# Side-chain changes in a nanobody against an RNA methyltransferase domain

The target is an RNA methyltransferase substrate-binding domain-containing protein from Gammaproteobacteria, and the sequence used may cover only one domain. The site consists of β-strand residues together with neighbouring helices and loops.

Target sequence: ETRVYGENACQALFQSRPEAIVRAWFIQSVTPRFKEALRWMAGNRKAYHVVDEAELTKASGTEHHGGVCFLIKKRNGTTVQQ

Starting nanobody (VHH): QVQLVETGGGLVQAGGSLRLSCAASGSTYSIVRMGWFRQAPGKEREFVATIAPLVDTTYYADSVKGRFTISRDNGKNMVYLQMHSLKPEDTAIYYCAAAGSSLARRPGEFDYWGQGTQVTVSS

Structure prediction before any mutation:
Amino acid sequence: ETRVYGENACQALFQSRPEAIVRAWFIQSVTPRFKEALRWMAGNRKAYHVVDEAELTKASGTEHHGGVCFLIKKRNGTTVQQ
Amino acid sequence: QVQLVETGGGLVQAGGSLRLSCAASGSTYSIVRMGWFRQAPGKEREFVATIAPLVDTTYYADSVKGRFTISRDNGKNMVYLQMHSLKPEDTAIYYCAAAGSSLARRPGEFDYWGQGTQVTVSS
Repeated sequence: ETRVYGENACQALFQSRPEAIVRAWFIQSVTPRFKEALRWMAGNRKAYHVVDEAELTKASGTEHHGGVCFLIKKRNGTTVQQ
Repeated sequence: QVQLVETGGGLVQAGGSLRLSCAASGSTYSIVRMGWFRQAPGKEREFVATIAPLVDTTYYADSVKGRFTISRDNGKNMVYLQMHSLKPEDTAIYYCAAAGSSLARRPGEFDYWGQGTQVTVSS
């Protein structure tokens, strides 16, 4: 499993490989821009959380997460398109 | 910290209706799942209905489908359980619960609980 963060990267992942999503974390202010992804995750039994900045930094491993982080399944061995 | 307070319980004849309310207060930004559970004397607490407030996705126990409706209030941290066609077997203490994980379904997966409100359905 690997992590993808930032609004553009996470939106692109959702559009191309939604089934790869294992878990997601959001800052509350970002959730309106991810309604489609949130609805999909709720309907497809993928966990999501709304967290504060400190917890999102911990989940993403960076302070530069842009308010969203997805944990995703790898594909083709170690290669993951971002 | 999140606090949940249930209201609306009471005594009702079979076939009747009740509406339960759950008010959430405190640090509610982290709540992504809310639900209702019930516990009859001598039984385990059982799932009744749940809602994902951000997207309004709902799920119901088979025993209450078509009779109970879970909903929420726009702009408020309120969740409701509208109960119709009540049966004596619906008699229980009803608990509101909330979770920080969208997958929460079982009682042990919910982080916050109310004190409960008694619903008694007489035949």

All structures and binding effects described here are computed, and none has been measured. Numbering is sequential along each chain and follows no antibody scheme.

In the starting model, the binder's CDR1 and CDR3 loops meet the target between Arg45 and Val51, while CDR2 lies against the helix carrying Lys35, Leu38 and Arg39. Each candidate makes one change to the template, the best binder design so far, and is compared with it.

## 1. Ser102→Ala

Ser102→Ala in CDR3 is predicted to bind worse. Serine hydrogen-bonds to the backbone of target Lys46 and Tyr48, and its own backbone pairs with that of Tyr48. Alanine still touches Tyr48 but makes none of these bonds, suggesting that the hydroxyl helps hold the loop against the strand. Serine stays.

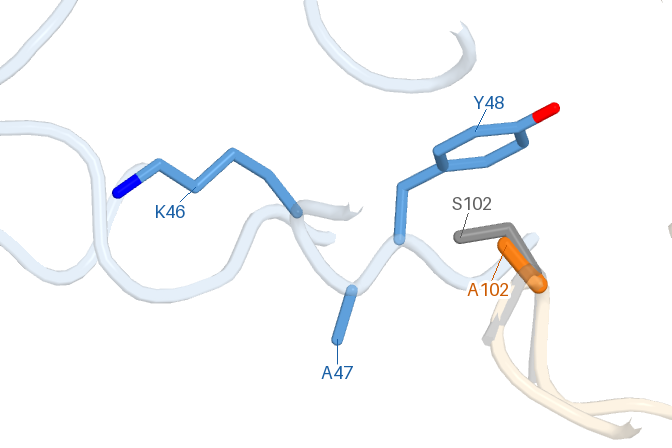
Ser102→Ala beside target Lys46, Ala47 and Tyr48, with the old side chain gray, the new one orange and target residues blue. Only one of the repeated predictions is pictured each time, with dashes for its possible hydrogen bonds; the text goes by what most predictions agree on, which may be fewer bonds.

## 2. Leu54→Arg

Leu54→Arg in CDR2 leaves predicted affinity about the same. A backbone hydrogen bond to target Lys35 gives way to contacts with Thr31 and Val50. The loss and gain may offset each other, and the template is unchanged.

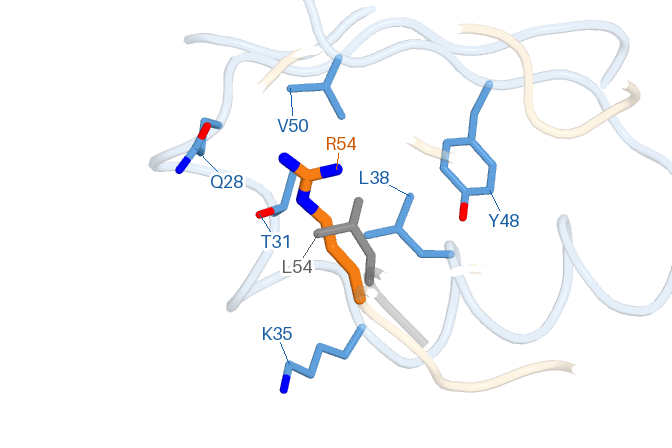
Leu54→Arg among target residues including Thr31, Lys35 and Val50.

## 3. Ser102→Pro

Ser102→Pro is expected to reduce affinity and is not kept. Proline rests against target Ala47 and Tyr48, but it has neither a hydroxyl nor a backbone NH, and serine's hydrogen bonds disappear. Binder Leu103 also loses contact with target Lys46, so the disturbance appears to extend along the loop.

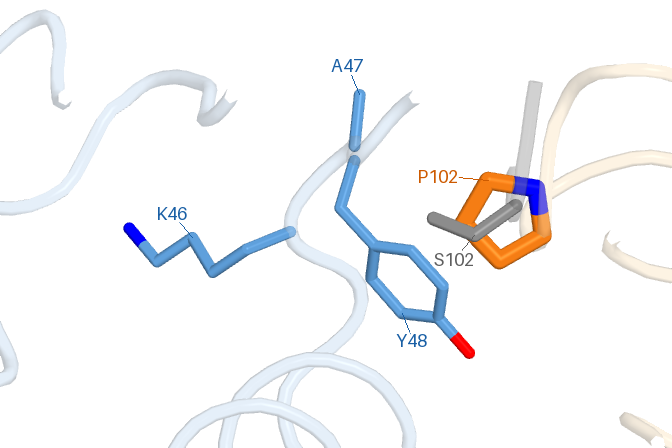
Ser102→Pro with target Lys46, Ala47 and Tyr48.

## 4. Ser101→Gln

With Ser101→Gln in CDR3, the candidate is predicted to bind about as well as the template. Serine only grazes target Ala47, Tyr48 and His49, whereas the longer glutamine lies against His49. That contact alone seems to add little, and the change is dropped.

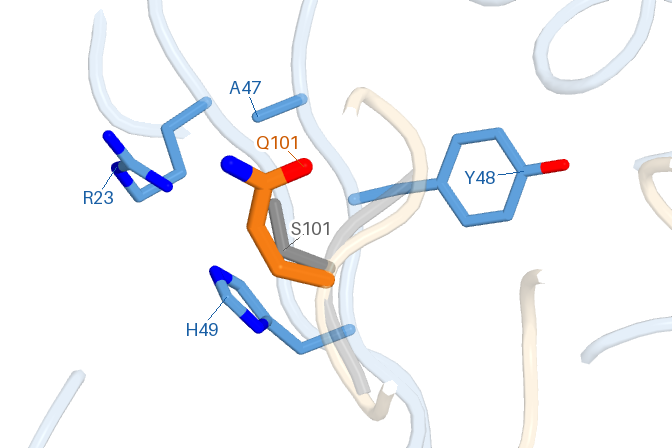
Ser101→Gln with target Arg23, Ala47, Tyr48 and His49.

## 5. Gly100→Arg

Gly100→Arg in CDR3 is expected to enhance affinity. The backbone hydrogen bond to target His49 survives, and the new side chain forms a salt bridge with target Glu55. The gain probably comes from pairing a long, positive side chain with a carboxylate that glycine cannot reach. This candidate becomes the template.

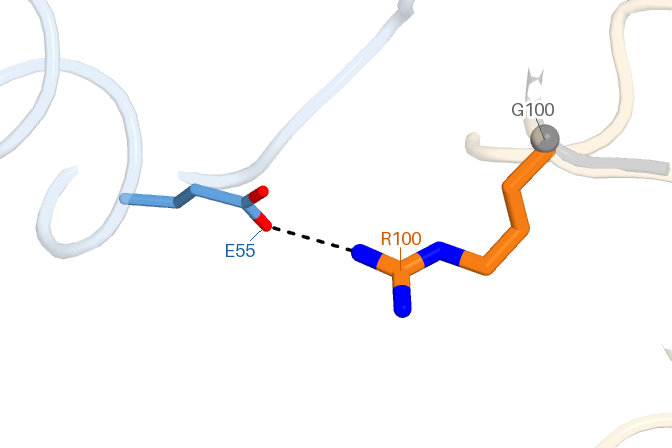
Gly100→Arg with target Glu55.

## 6. Tyr29→Leu

The candidate carrying Tyr29→Leu in CDR1 is predicted to bind worse. In the current template, tyrosine covers target Val50 and Val51, while leucine touches Gln28 instead. A broad aromatic ring likely spans this nonpolar patch better than a shorter, branched side chain. Tyrosine is retained.

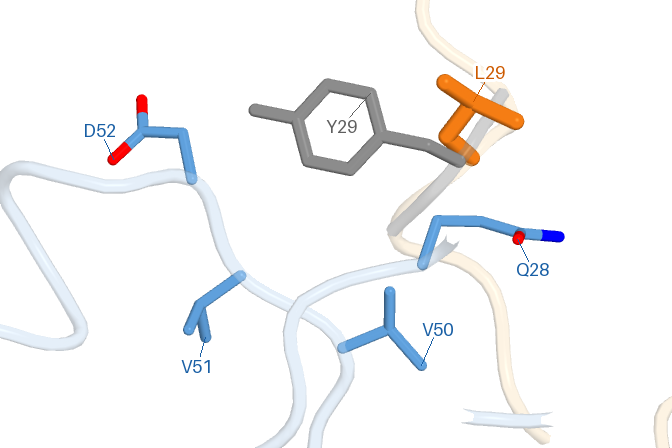
Tyr29→Leu with target Gln28, Val50, Val51 and Asp52.

## 7. Leu103→Met

Leu103→Met in CDR3 makes little difference to predicted binding. Both side chains lie along target Arg45, Lys46 and Ala47, although binder Val32 loses contact with target His49 in the candidate. This surface seems to accept either hydrophobic residue, and the template keeps leucine.

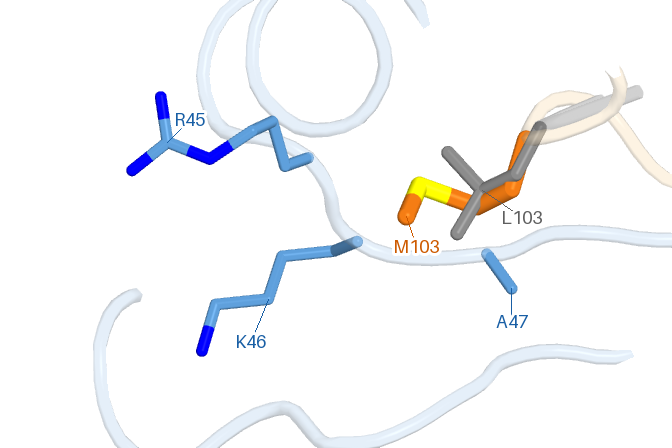
Leu103→Met with target Arg45, Lys46 and Ala47.

## 8. Arg105→Lys

Expected affinity is essentially unchanged by Arg105→Lys in CDR3. The arginine sits near target Arg45, another positive charge, while lysine makes no lasting contact with the target. Elsewhere, binder Thr57 comes to touch target Ala42. The like-charge pairing may cost little, and the change is not adopted.

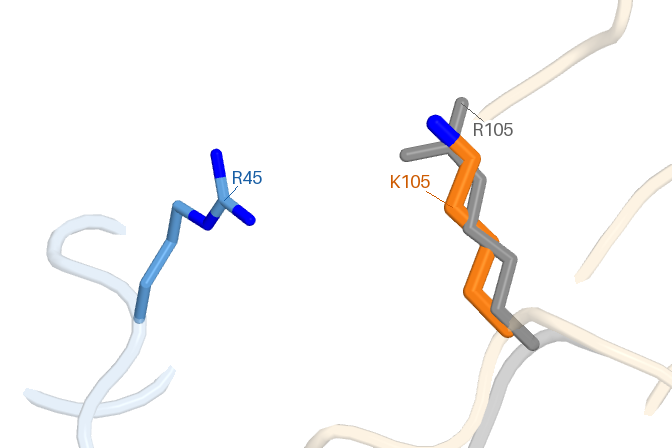
Arg105→Lys with target Arg45.

## 9. Val32→Gln

Val32→Gln in CDR1 is predicted to bind far worse and is discarded. Valine nestles against target Tyr48, His49 and Val50. With glutamine, the binding arrangement is too uncertain for contacts to be assigned. A longer, polar side chain plausibly fits badly where a compact, nonpolar one meets the strand.

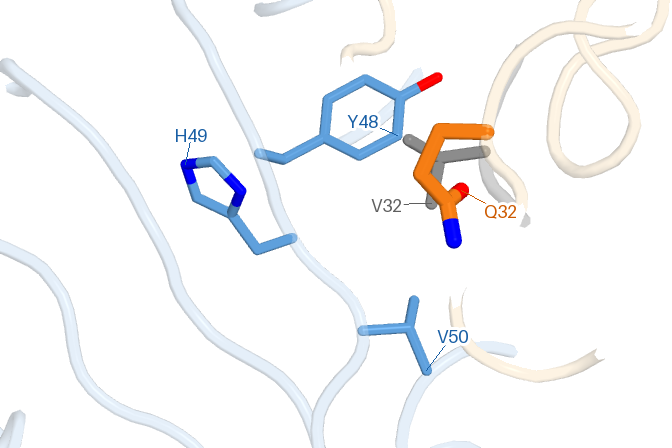
Val32→Gln with target Tyr48, His49 and Val50.

## 10. Ser30→Gly

Ser30→Gly in CDR1 is expected to reduce affinity sharply. Either residue only brushes target Val50. Binder Val32 loses contact with target His49, while binder Tyr59 gains a hydrogen bond to the backbone of target Ala42. These contacts do not explain so large a loss, though glycine may loosen the loop. Serine stays.

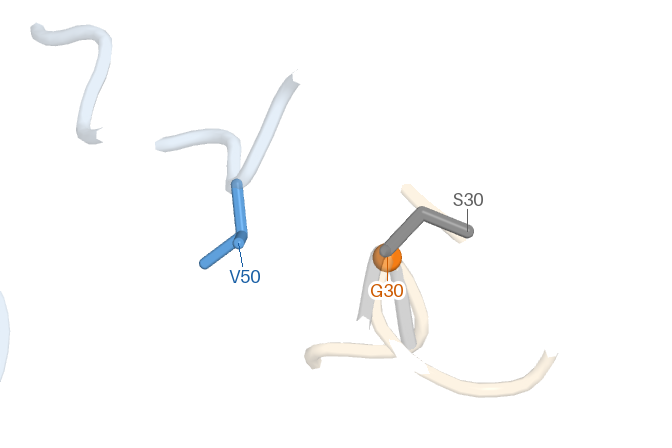
Ser30→Gly with target Val50.

## 11. Val32→Glu

With Val32→Glu, the nanobody is predicted to bind much worse. As with glutamine, no reliable arrangement replaces valine's fit against target Tyr48, His49 and Val50. Glutamate is similarly long and polar, and burying its charge would probably add a further cost. The template is unchanged.

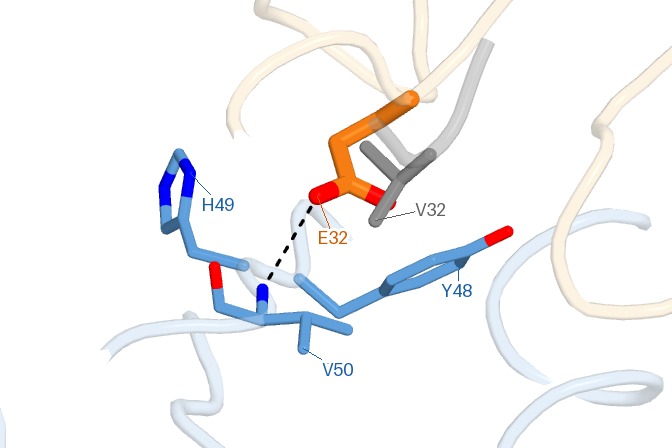
Val32→Glu with target Tyr48, His49 and Val50.

## 12. Ser102→Tyr

Ser102→Tyr is expected to reduce affinity greatly and is set aside. Tyrosine contacts target Ala42 and Tyr48 but gives up serine's hydrogen bonds to the Tyr48 backbone, and binder Val32 parts from target His49. Binder Leu54 gains contact with target Tyr48, and binder Val55 gains a backbone hydrogen bond to target Arg39. These additions fail to compensate, perhaps because the bulky ring prevents close pairing with the strand.

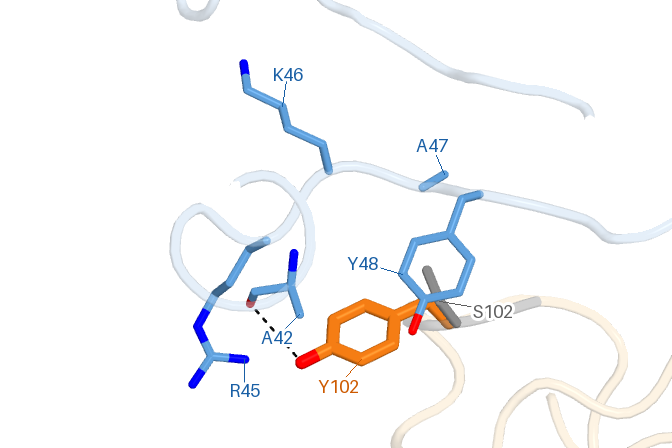
Ser102→Tyr among target residues including Ala42, Lys46 and Tyr48.

## 13. Val32→Trp

The Val32→Trp candidate is predicted to bind far worse. Tryptophan loses valine's contacts with the strand and finds no stable replacement. Binder Tyr29 also separates from target Val51, and binder Ser102 loses its backbone pairing with target Tyr48. Since a large hydrophobic residue fares as poorly as the polar ones, size probably matters here. Valine remains.

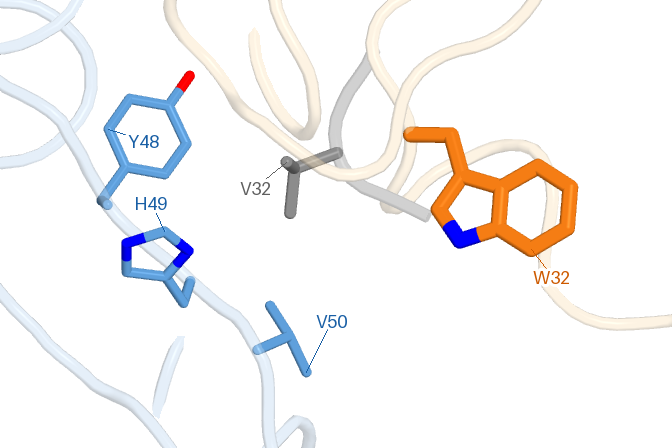
Val32→Trp with target Tyr48, His49 and Val50.

## 14. Ala52→Leu

Ala52→Leu in CDR2 is predicted to bind better. Alanine makes only marginal contact with target Tyr48, whereas leucine reaches Ala42 on the target helix. The larger nonpolar side chain likely fills space that alanine leaves open. Leu52 joins Arg100 in the template.

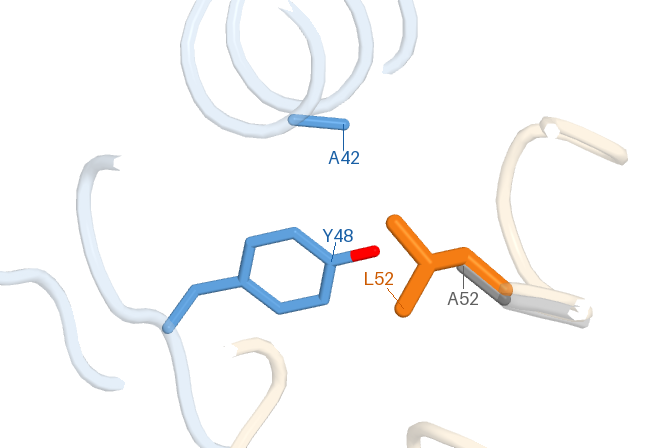
Ala52→Leu with target Ala42 and Tyr48.

## 15. Ser101→Asp

The change Ser101→Asp is expected to enhance affinity. Where serine only skims the strand, aspartate lies against target His49 and forms a salt bridge with target Arg23. Glutamine also reaches His49, on an earlier template, without predicted benefit, so the charge pair is the likelier source of the gain. Asp101 is carried forward with Leu52 and Arg100.

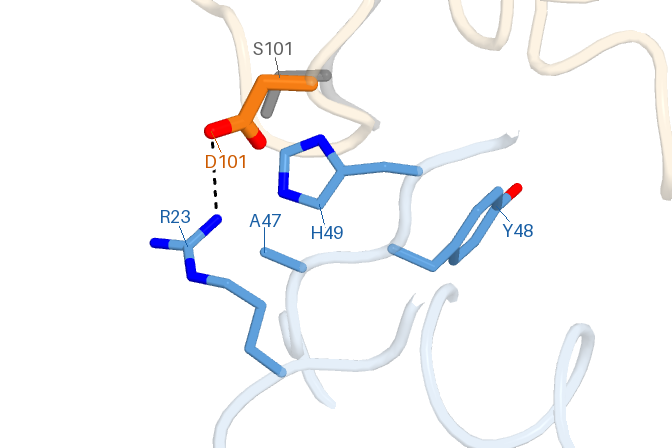
Ser101→Asp with target Arg23, Ala47, Tyr48 and His49.

## 16. Ser102→Pro

Applied to the updated template, Ser102→Pro is again predicted to bind worse. Proline touches target Ala47 and Tyr48 but forfeits the hydrogen bonds to Tyr48. Binder Leu54 gains contact with that tyrosine, yet binder Val32 loses target His49 and Val50, and binder Leu52 loses target Ala42. The added salt bridges apparently do not make serine dispensable, and it stays.

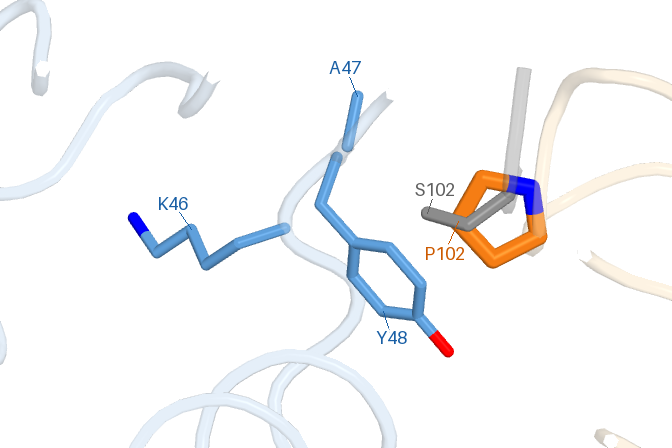
Ser102→Pro beside target Lys46, Ala47 and Tyr48.

## 17. Tyr29→Phe

Tyr29→Phe is predicted to bind about equally well. Phenylalanine preserves tyrosine's present contacts with target Gln28, Val50 and Val51 and adds Asp52. Taken with the leucine result, this suggests that the ring matters more than the hydroxyl. The template keeps tyrosine.

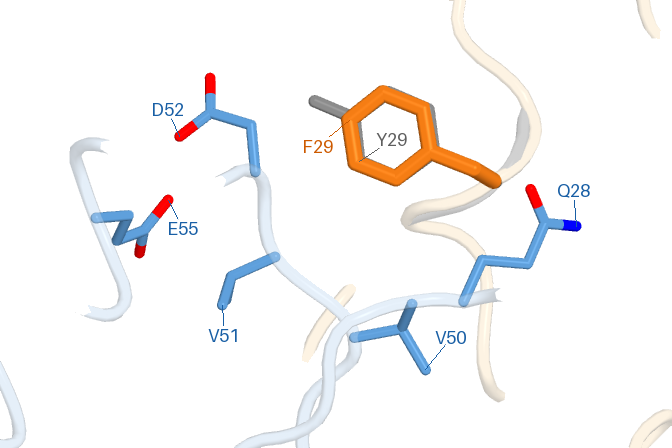
Tyr29→Phe among target residues including Gln28, Val50, Val51 and Asp52.

## 18. Leu54→Tyr

Leu54→Tyr has no clear effect on predicted affinity. Tyrosine keeps the contact with target Thr31 and the backbone hydrogen bond to Lys35, exchanges Leu38 for Gln28 and Val50, and hydrogen-bonds to Gln28. Binder Tyr29 gains contact with target Asp52, but binder Leu52 loses target Ala42. These shifts may cancel, and the change is not kept.

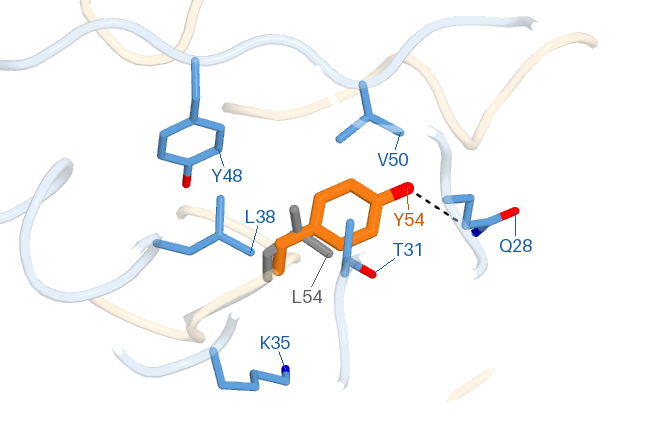
Leu54→Tyr among target residues including Gln28, Thr31, Lys35, Leu38 and Val50.

## The final design and what the target favors

The best design combines Ala52→Leu/Gly100→Arg/Ser101→Asp. It is predicted to bind far better than the starting nanobody, and its interface is modelled with confidence.

Final sequence: QVQLVETGGGLVQAGGSLRLSCAASGSTYSIVRMGWFRQAPGKEREFVATILPLVDTTYYADSVKGRFTISRDNGKNMVYLQMHSLKPEDTAIYYCAAARDSLARRPGEFDYWGQGTQVTVSS

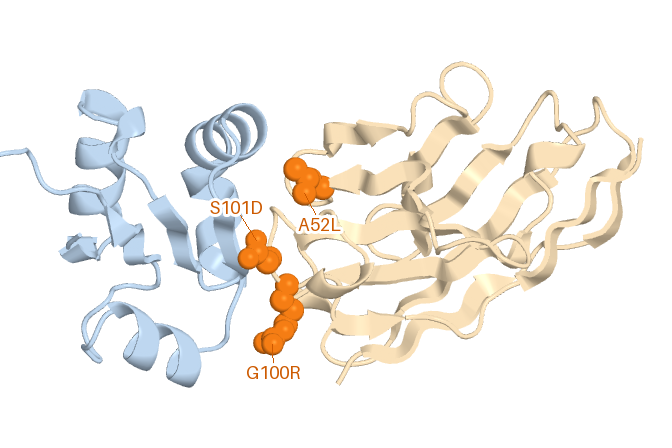
The whole final complex, with the target pale blue, the binder pale orange and the side chains that differ from the start as orange spheres.

The predictions favor a binder that fits closely along the target strand around Tyr48, His49 and Val50. That fit rests on a compact, nonpolar valine at binder position 32, a small, hydrogen-bonding serine at 102 and an aromatic ring at 29. Around this core, they favor a positive side chain at 100 for target Glu55, a negative one at 101 for target Arg23, and leucine at 52 to reach target Ala42. Binder Val55 also contacts the target helix, but no alternative is tested there.

Binder positions 54, 103 and 105 tolerate the replacements tried, with no predicted gain. The predictions argue against longer polar or bulky residues at 32, replacements that give up the hydrogen bonds at 102, leucine in place of the ring at 29, and glycine at 30, even though that position makes little contact with the target.